Substitutions in a minibinder against a Streptomyces anti-sigma factor antagonist

Target, an anti-sigma factor antagonist from Streptomyces: MQPALGVDVTTYDHTVVVSVSGELDTDTSPLVARATGTLDLRPGGPALVLDLAGVTFIDAGALNMLLALRHNARAHGTTLRLRAVPAQAQQLLDLTGTRHLFTYCPGPAPGPGTRV

Starting minibinder: PLRLAKKVELGLLLLELYKLKRTGEWHGVLALYYEDDEGDVKFDSALKDYTTKKEAKKGFKEFLREVVKNLDIPEDQKETIKEWIKEIEKFEGN

Structure prediction before any mutation:
């Protein structure tokens, strides 16, 4: 049985990347909330990146989940960053006026001795 | 999908009518985004499921009419919902 939504968690030294694929909607967004709910979010802990490159559809319920995740990250002294927001999701963020509320992943290429 | 948004006194009112490719179901959503006393953005919504586009258009319009008639909501929201019932009538997409 294929899962309703693909969710993959990859942990790095200072970043946790949660990659999402499929239709991110009211029925599937709890899978993302659960995957992020076990993370140790705290000041000085890893940044949380939500990679949306594989998302083919987003609805208002999923946006509500993103807003709640943003709130929770802020409450724990860290930041949620969105990466690779597809056009359809960007359109919803624009329509709702919520685009400015999120932080978007800067993507400097890593290299020897590279600083952020 | 049909997506409509309008600024109202209490926040942003949103309507969606769309089909999920994954399930084949149609969803109708009426939502209000608003800022709470702490400055956090909150979301109140009602979602309805339907099997076909025809059922969704008919059923969600009936739901919206009941909201306008029966719920104690501000007049600007009622007027917006009435306009949006007309938009659902015209909707032909997926």

All structures here were modeled, so every effect on binding is a prediction rather than a measurement.

1. L14I+L20F changed the second strand of the starting binder, the first parent. Leu14 lay against the target's Leu95 and Thr96, and Leu20 against its Glu23, Asp25 and Phe57. Predicted affinity was lower. Ile14 only grazed Thr96, Phe20 shifted to target Asp25, Thr26 and Asp27, and the adjoining binder loop lost its backbone hydrogen bonds to Glu23. Both side chains stayed hydrophobic, so the problem was probably shape, at either site or both.

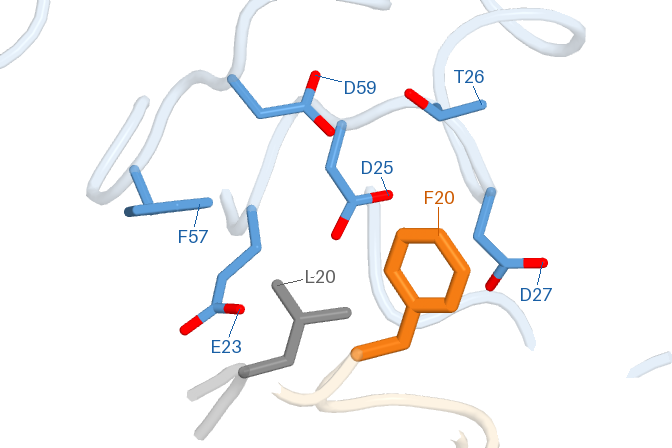
L20F near target Glu23, Asp25, Thr26, Asp27 and Phe57, with the old side chain gray, the new one orange and target residues blue. Throughout, dashed lines are the polar contacts of just the one model drawn; the description keeps to bonds found in a majority of the models.

2. A5L enlarged a first-strand alanine that touched target Leu95. Computed binding went down sharply. The variant could not be placed reliably on the target, so its contacts are unknown, but there may be little room here for more than a methyl group.

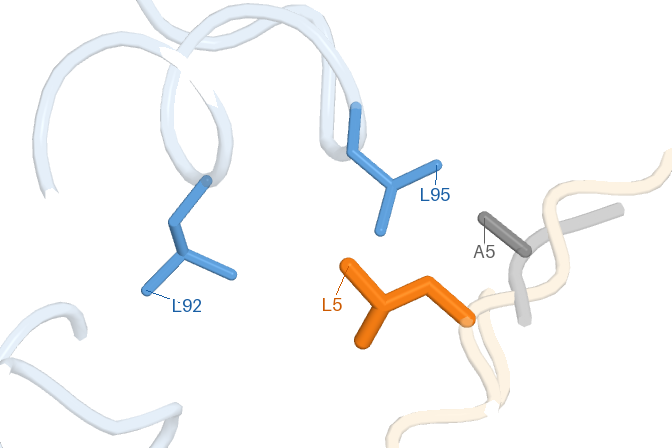
A5L overlaid on the parent's pose, beside target Leu92 and Leu95.

3. F43L+S45G altered the fourth strand, where Phe43 rested on target Ala60 and Asn64 and Ser45 had no lasting contact. Predicted affinity was about the same, and the parent was kept. Leu43 met the same two residues and Gly45 found no partner, suggesting that this packing did not require an aromatic ring.

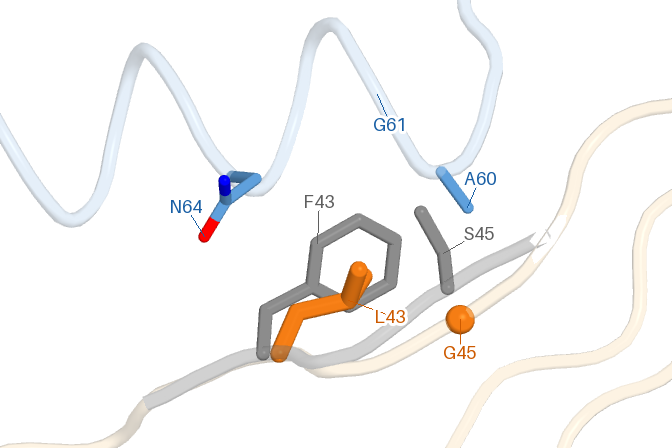
F43L+S45G with target Ala60, Gly61 and Asn64.

4. A5E+R22N replaced the alanine beside target Leu95 and a loop arginine that formed salt bridges with target Glu23 and Asp25, touched Ala4, and hydrogen-bonded to Glu23 through its backbone. Predicted affinity was much lower, and no dependable binding arrangement emerged. Pressing a charged glutamate against a leucine is plausibly costly, though its effect could not be separated from the loop change.

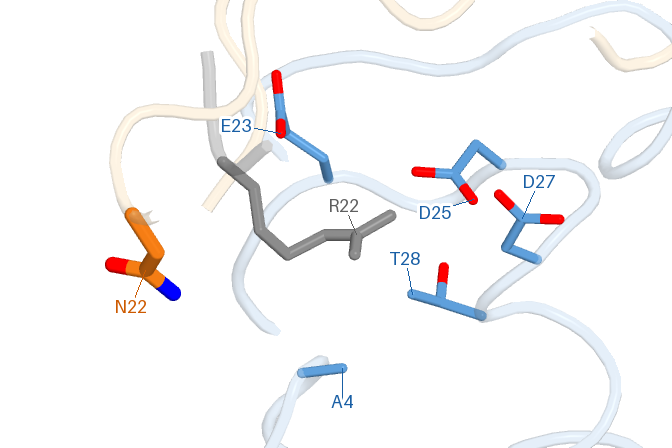
R22N overlaid on the parent's pose, near target Ala4, Glu23 and Asp25.

5. R22W+V41W put tryptophans in place of that same salt-bridging arginine and of a fourth-strand valine that contacted target Leu101. Computed binding went far down. The complex was too uncertain to read contacts from; either large ring might have been hard to accommodate.

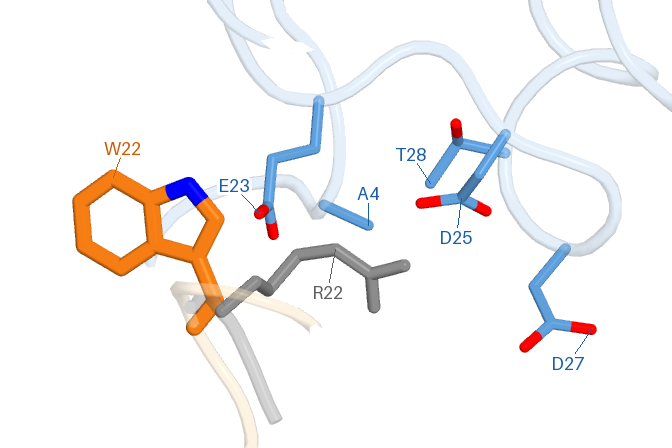
R22W superimposed on the parent's pose, with target Ala4, Glu23 and Asp25.

6. D49R reversed the charge of a fourth-strand aspartate that had no consistent contact with the target. Predicted affinity was much higher, and this design became the parent. Arg49 formed a salt bridge with target Asp27, in an acidic loop that also carries Glu23 and Asp25. The long, positive side chain likely supplied attraction where the short, negative one could only be repelled.

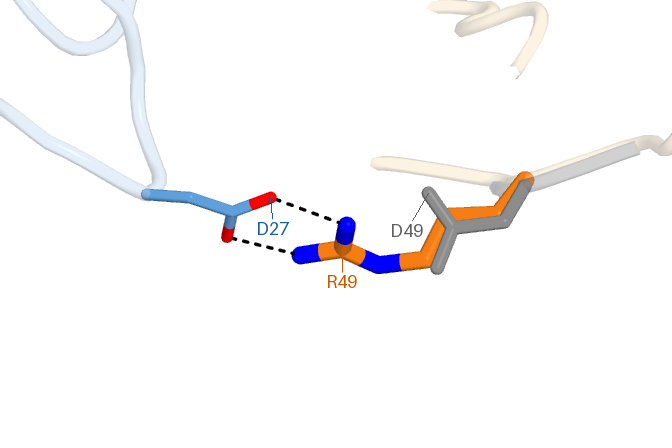
D49R and target Asp27.

7. E16D+R22V shortened a second-strand glutamate and replaced the loop arginine paired with target Glu23 and Asp25. Glu16 had nestled against target Asp59 and Ala60, hydrogen-bonding to the Ala60 backbone. Computed binding went down steeply, leaving no trustworthy model of the complex. Aspartate keeps the charge but may be too short to reach that backbone, although Val22 could also have contributed.

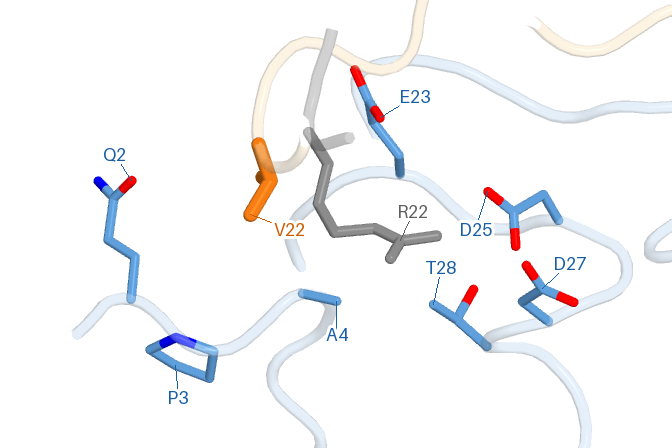
R22V near target Ala4, Glu23, Asp25 and Asp27.

8. H27R+V29S changed two third-strand residues at the fringe of contact: His27 brushed target Asp27 and Asp59, and Val29 brushed target Ala60. Computed binding went up, and both substitutions were carried forward. Arg27 made salt bridges with target Asp25 and Asp27, while Ser29 still hardly reached Ala60. The contacts suggest better charge pairing with the acidic loop, but neither substitution was tested alone.

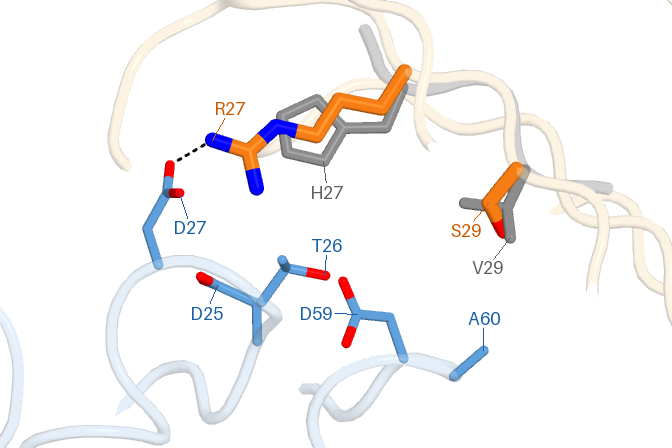
H27R+V29S with target Asp25, Asp27, Asp59 and Ala60.

9. Y33I replaced a third-strand tyrosine that lay along the target's helical Leu63, Asn64 and Leu67 and hydrogen-bonded to Asn64. Predicted affinity was essentially unchanged, so the parent stayed. Ile33 touched target Thr96 instead, and the binder's Phe43 picked up contacts with target Ala60 and Leu63. That repacking may have offset the loss of the ring and its hydrogen bond.

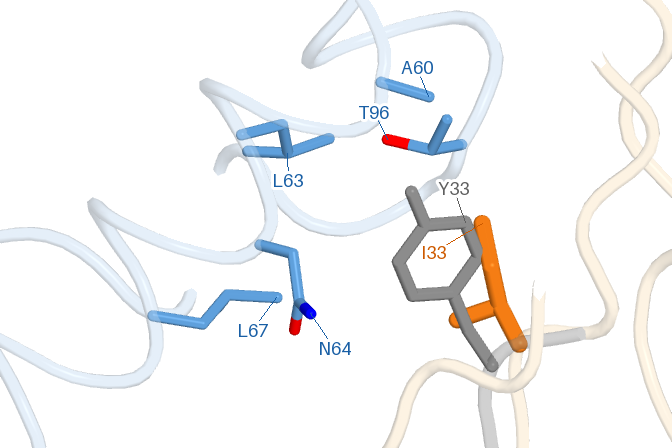
Y33I among target Leu63, Asn64, Leu67 and Thr96.

10. Y33I+F43L exchanged both aromatics facing that helix, Tyr33 on target Leu63, Asn64 and Leu67, and Phe43 on Asn64 and Leu67. Predicted affinity was higher, making this the new parent. Ile33 met target Thr96, and Leu43 settled against target Ala60, Leu63 and Asn64. Y33I had been neutral alone, as had F43L alongside S45G in an earlier parent, so the two smaller side chains probably fitted best as a pair.

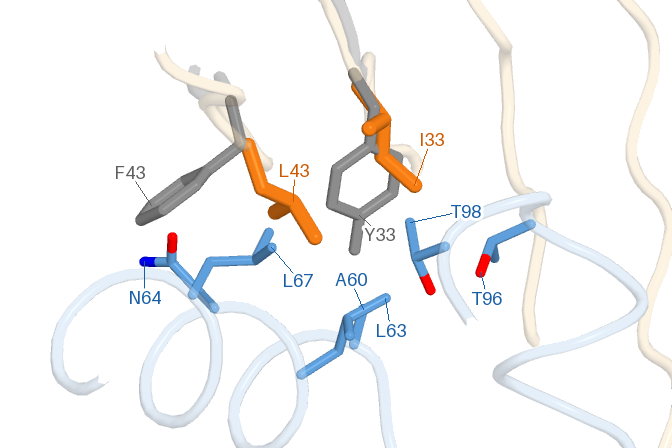
Y33I+F43L with target Ala60, Leu63, Asn64, Leu67 and Thr96.

11. D40N+L43P changed the fourth strand, where Asp40 hydrogen-bonded to target His71 and Leu43 covered target Ala60, Leu63 and Asn64. Computed binding went down. Asn40 kept the hydrogen bond and also leaned on His71, whereas Pro43 reached only Asn64. Proline is the likelier cause, since it gave up packing and lacks the backbone NH used in strand pairing, but it was not tried separately.

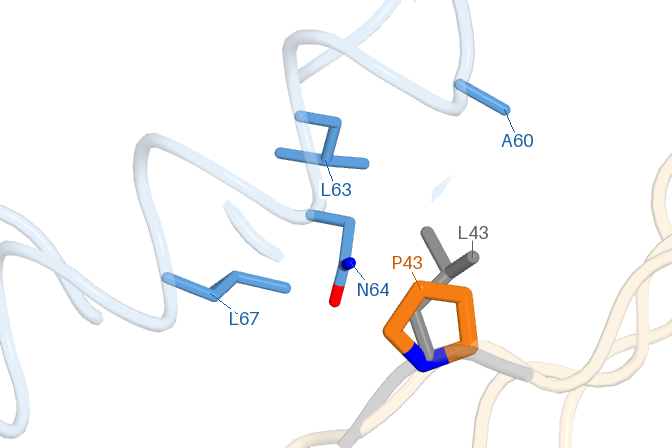
L43P beside target Ala60, Leu63, Asn64 and Leu67.

12. R3Q+R22T replaced two arginines. First-strand Arg3 hydrogen-bonded to the target's Ile58 backbone and lay on its Leu92 and Leu95, while Arg22 in the loop paired with its Glu23 and Asp25. Predicted affinity held about level, and neither substitution was kept. Gln3 hydrogen-bonded to target Gln88, and Thr22 retained the backbone bond to Glu23 while adding another hydrogen bond to it. The binder's Pro1 and Leu14 also gained contacts with target Phe57 and Ala60, respectively. These interactions may have compensated, which suggests that losing the Arg22 salt bridges did not by itself explain designs 4, 5 and 7.

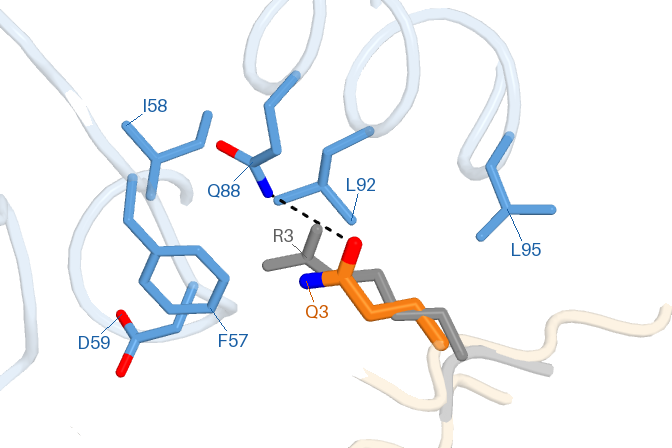
R3Q with target Ile58, Gln88, Leu92 and Leu95.

13. R27K put lysine in place of the third-strand arginine bridging target Asp25 and Asp27. Computed binding hardly moved, and the parent kept its arginine. Lys27 made the same salt bridges, so positive charge on a long side chain seemed to matter more than the particular group carrying it.

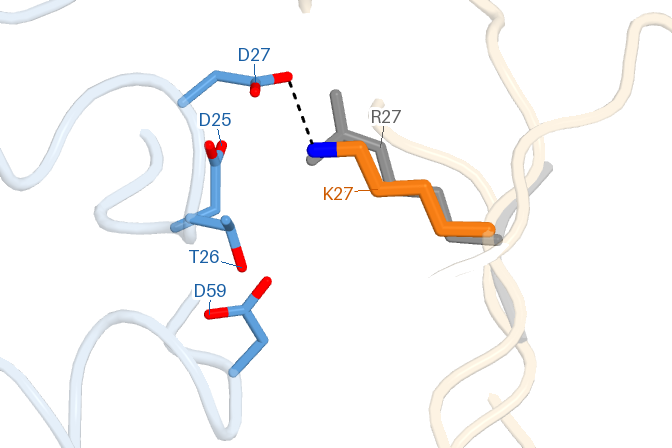
R27K near target Asp25, Thr26, Asp27 and Asp59.

14. V41A trimmed the fourth-strand valine that sat against target Leu67 and Leu101. There was no clear change in predicted affinity, and the parent was retained. Ala41 only skimmed the two leucines, implying that this hydrophobic contact contributed little.

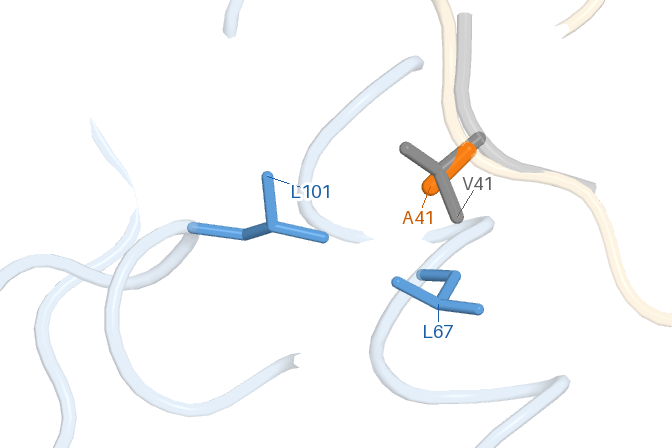
V41A beside target Leu67 and Leu101.

15. L12V+G59K shortened a second-strand leucine touching target Thr96 and replaced a glycine in the binder's helix that had no regular target partner. Computed binding stayed about where it was, as did the parent. Val12 still reached Thr96, so the smaller hydrophobic group apparently sufficed, and Lys59 made no persistent contact. The binder's Arg22 lost its salt bridge to target Glu23 without evident net cost.

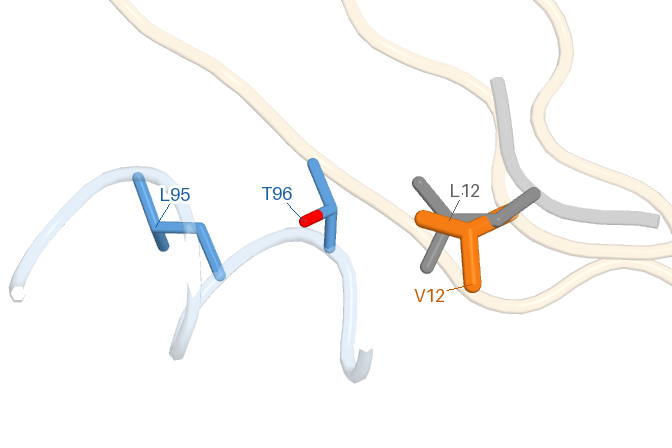
L12V with target Leu95 and Thr96.

16. E16K+S29T reversed the charge of the second-strand glutamate that contacted target Asp59 and bonded to the Ala60 backbone, and enlarged the third-strand serine that grazed Ala60. Predicted affinity was far lower. Lys16 made only glancing contact with target Phe57, Ile58 and Gln88, and Thr29 had no stable partner. Although binder Leu14 gained contact with target Leu95, binder Arg3 lost its hold on Ile58, Leu92 and Leu95. Lysine might look attractive beside Asp59, but it cannot accept a hydrogen bond from a backbone NH. Losing that anchor probably unsettled the neighboring contacts, though a role for Thr29 cannot be excluded.

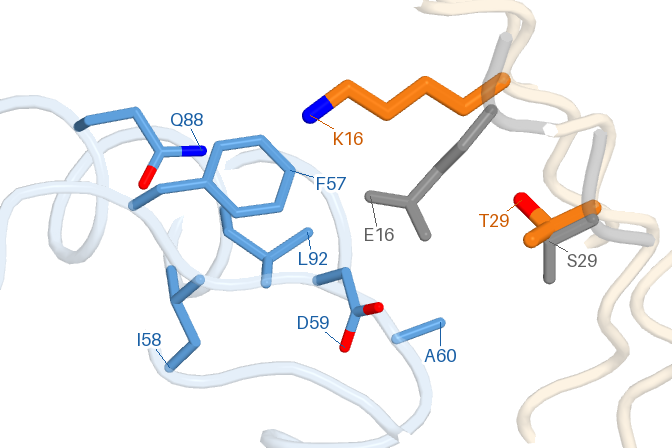
E16K+S29T with target Phe57, Ile58, Asp59, Ala60 and Gln88.

The best design overall was design 10, carrying H27R+V29S+Y33I+F43L+D49R. Its predicted affinity was much higher than that of the starting binder, and its interface was modeled with confidence.

Final sequence: PLRLAKKVELGLLLLELYKLKRTGEWRGSLALIYEDDEGDVKLDSALKRYTTKKEAKKGFKEFLREVVKNLDIPEDQKETIKEWIKEIEKFEGN

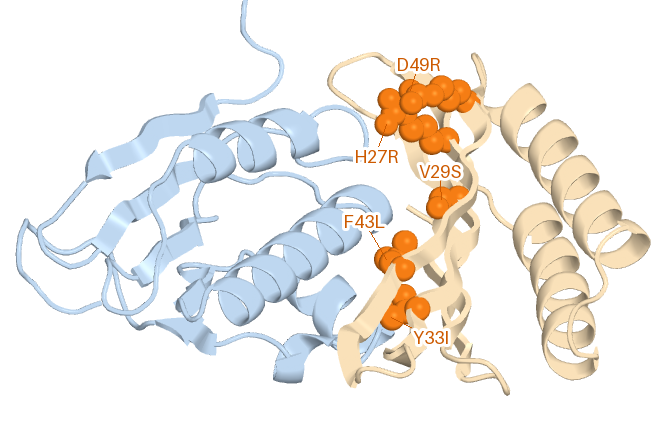
The final complex, with the target pale blue, the binder pale orange and side chains that differ from the start as orange spheres.

For this target, the predictions favor long, positive side chains facing Asp25 and Asp27 of the acidic loop: arginine at binder position 49, the clearest single gain, and arginine or lysine at 27. Against the target's Ala60, Leu63, Asn64 and Thr96, they favor the aliphatic pair Ile33 and Leu43. They also support keeping a small residue at binder position 5 and, on evidence from paired substitutions, glutamate at 16 for its backbone hydrogen bond and leucines at 14 and 20.

Binder positions 3, 12, 22 and 41 each tolerated a smaller side chain. The predictions argue against bulk at 5 and, less certainly because other substitutions came with them, against negative charge at 5, a shorter or positive residue at 16, tryptophans at 22 and 41, and proline at 43.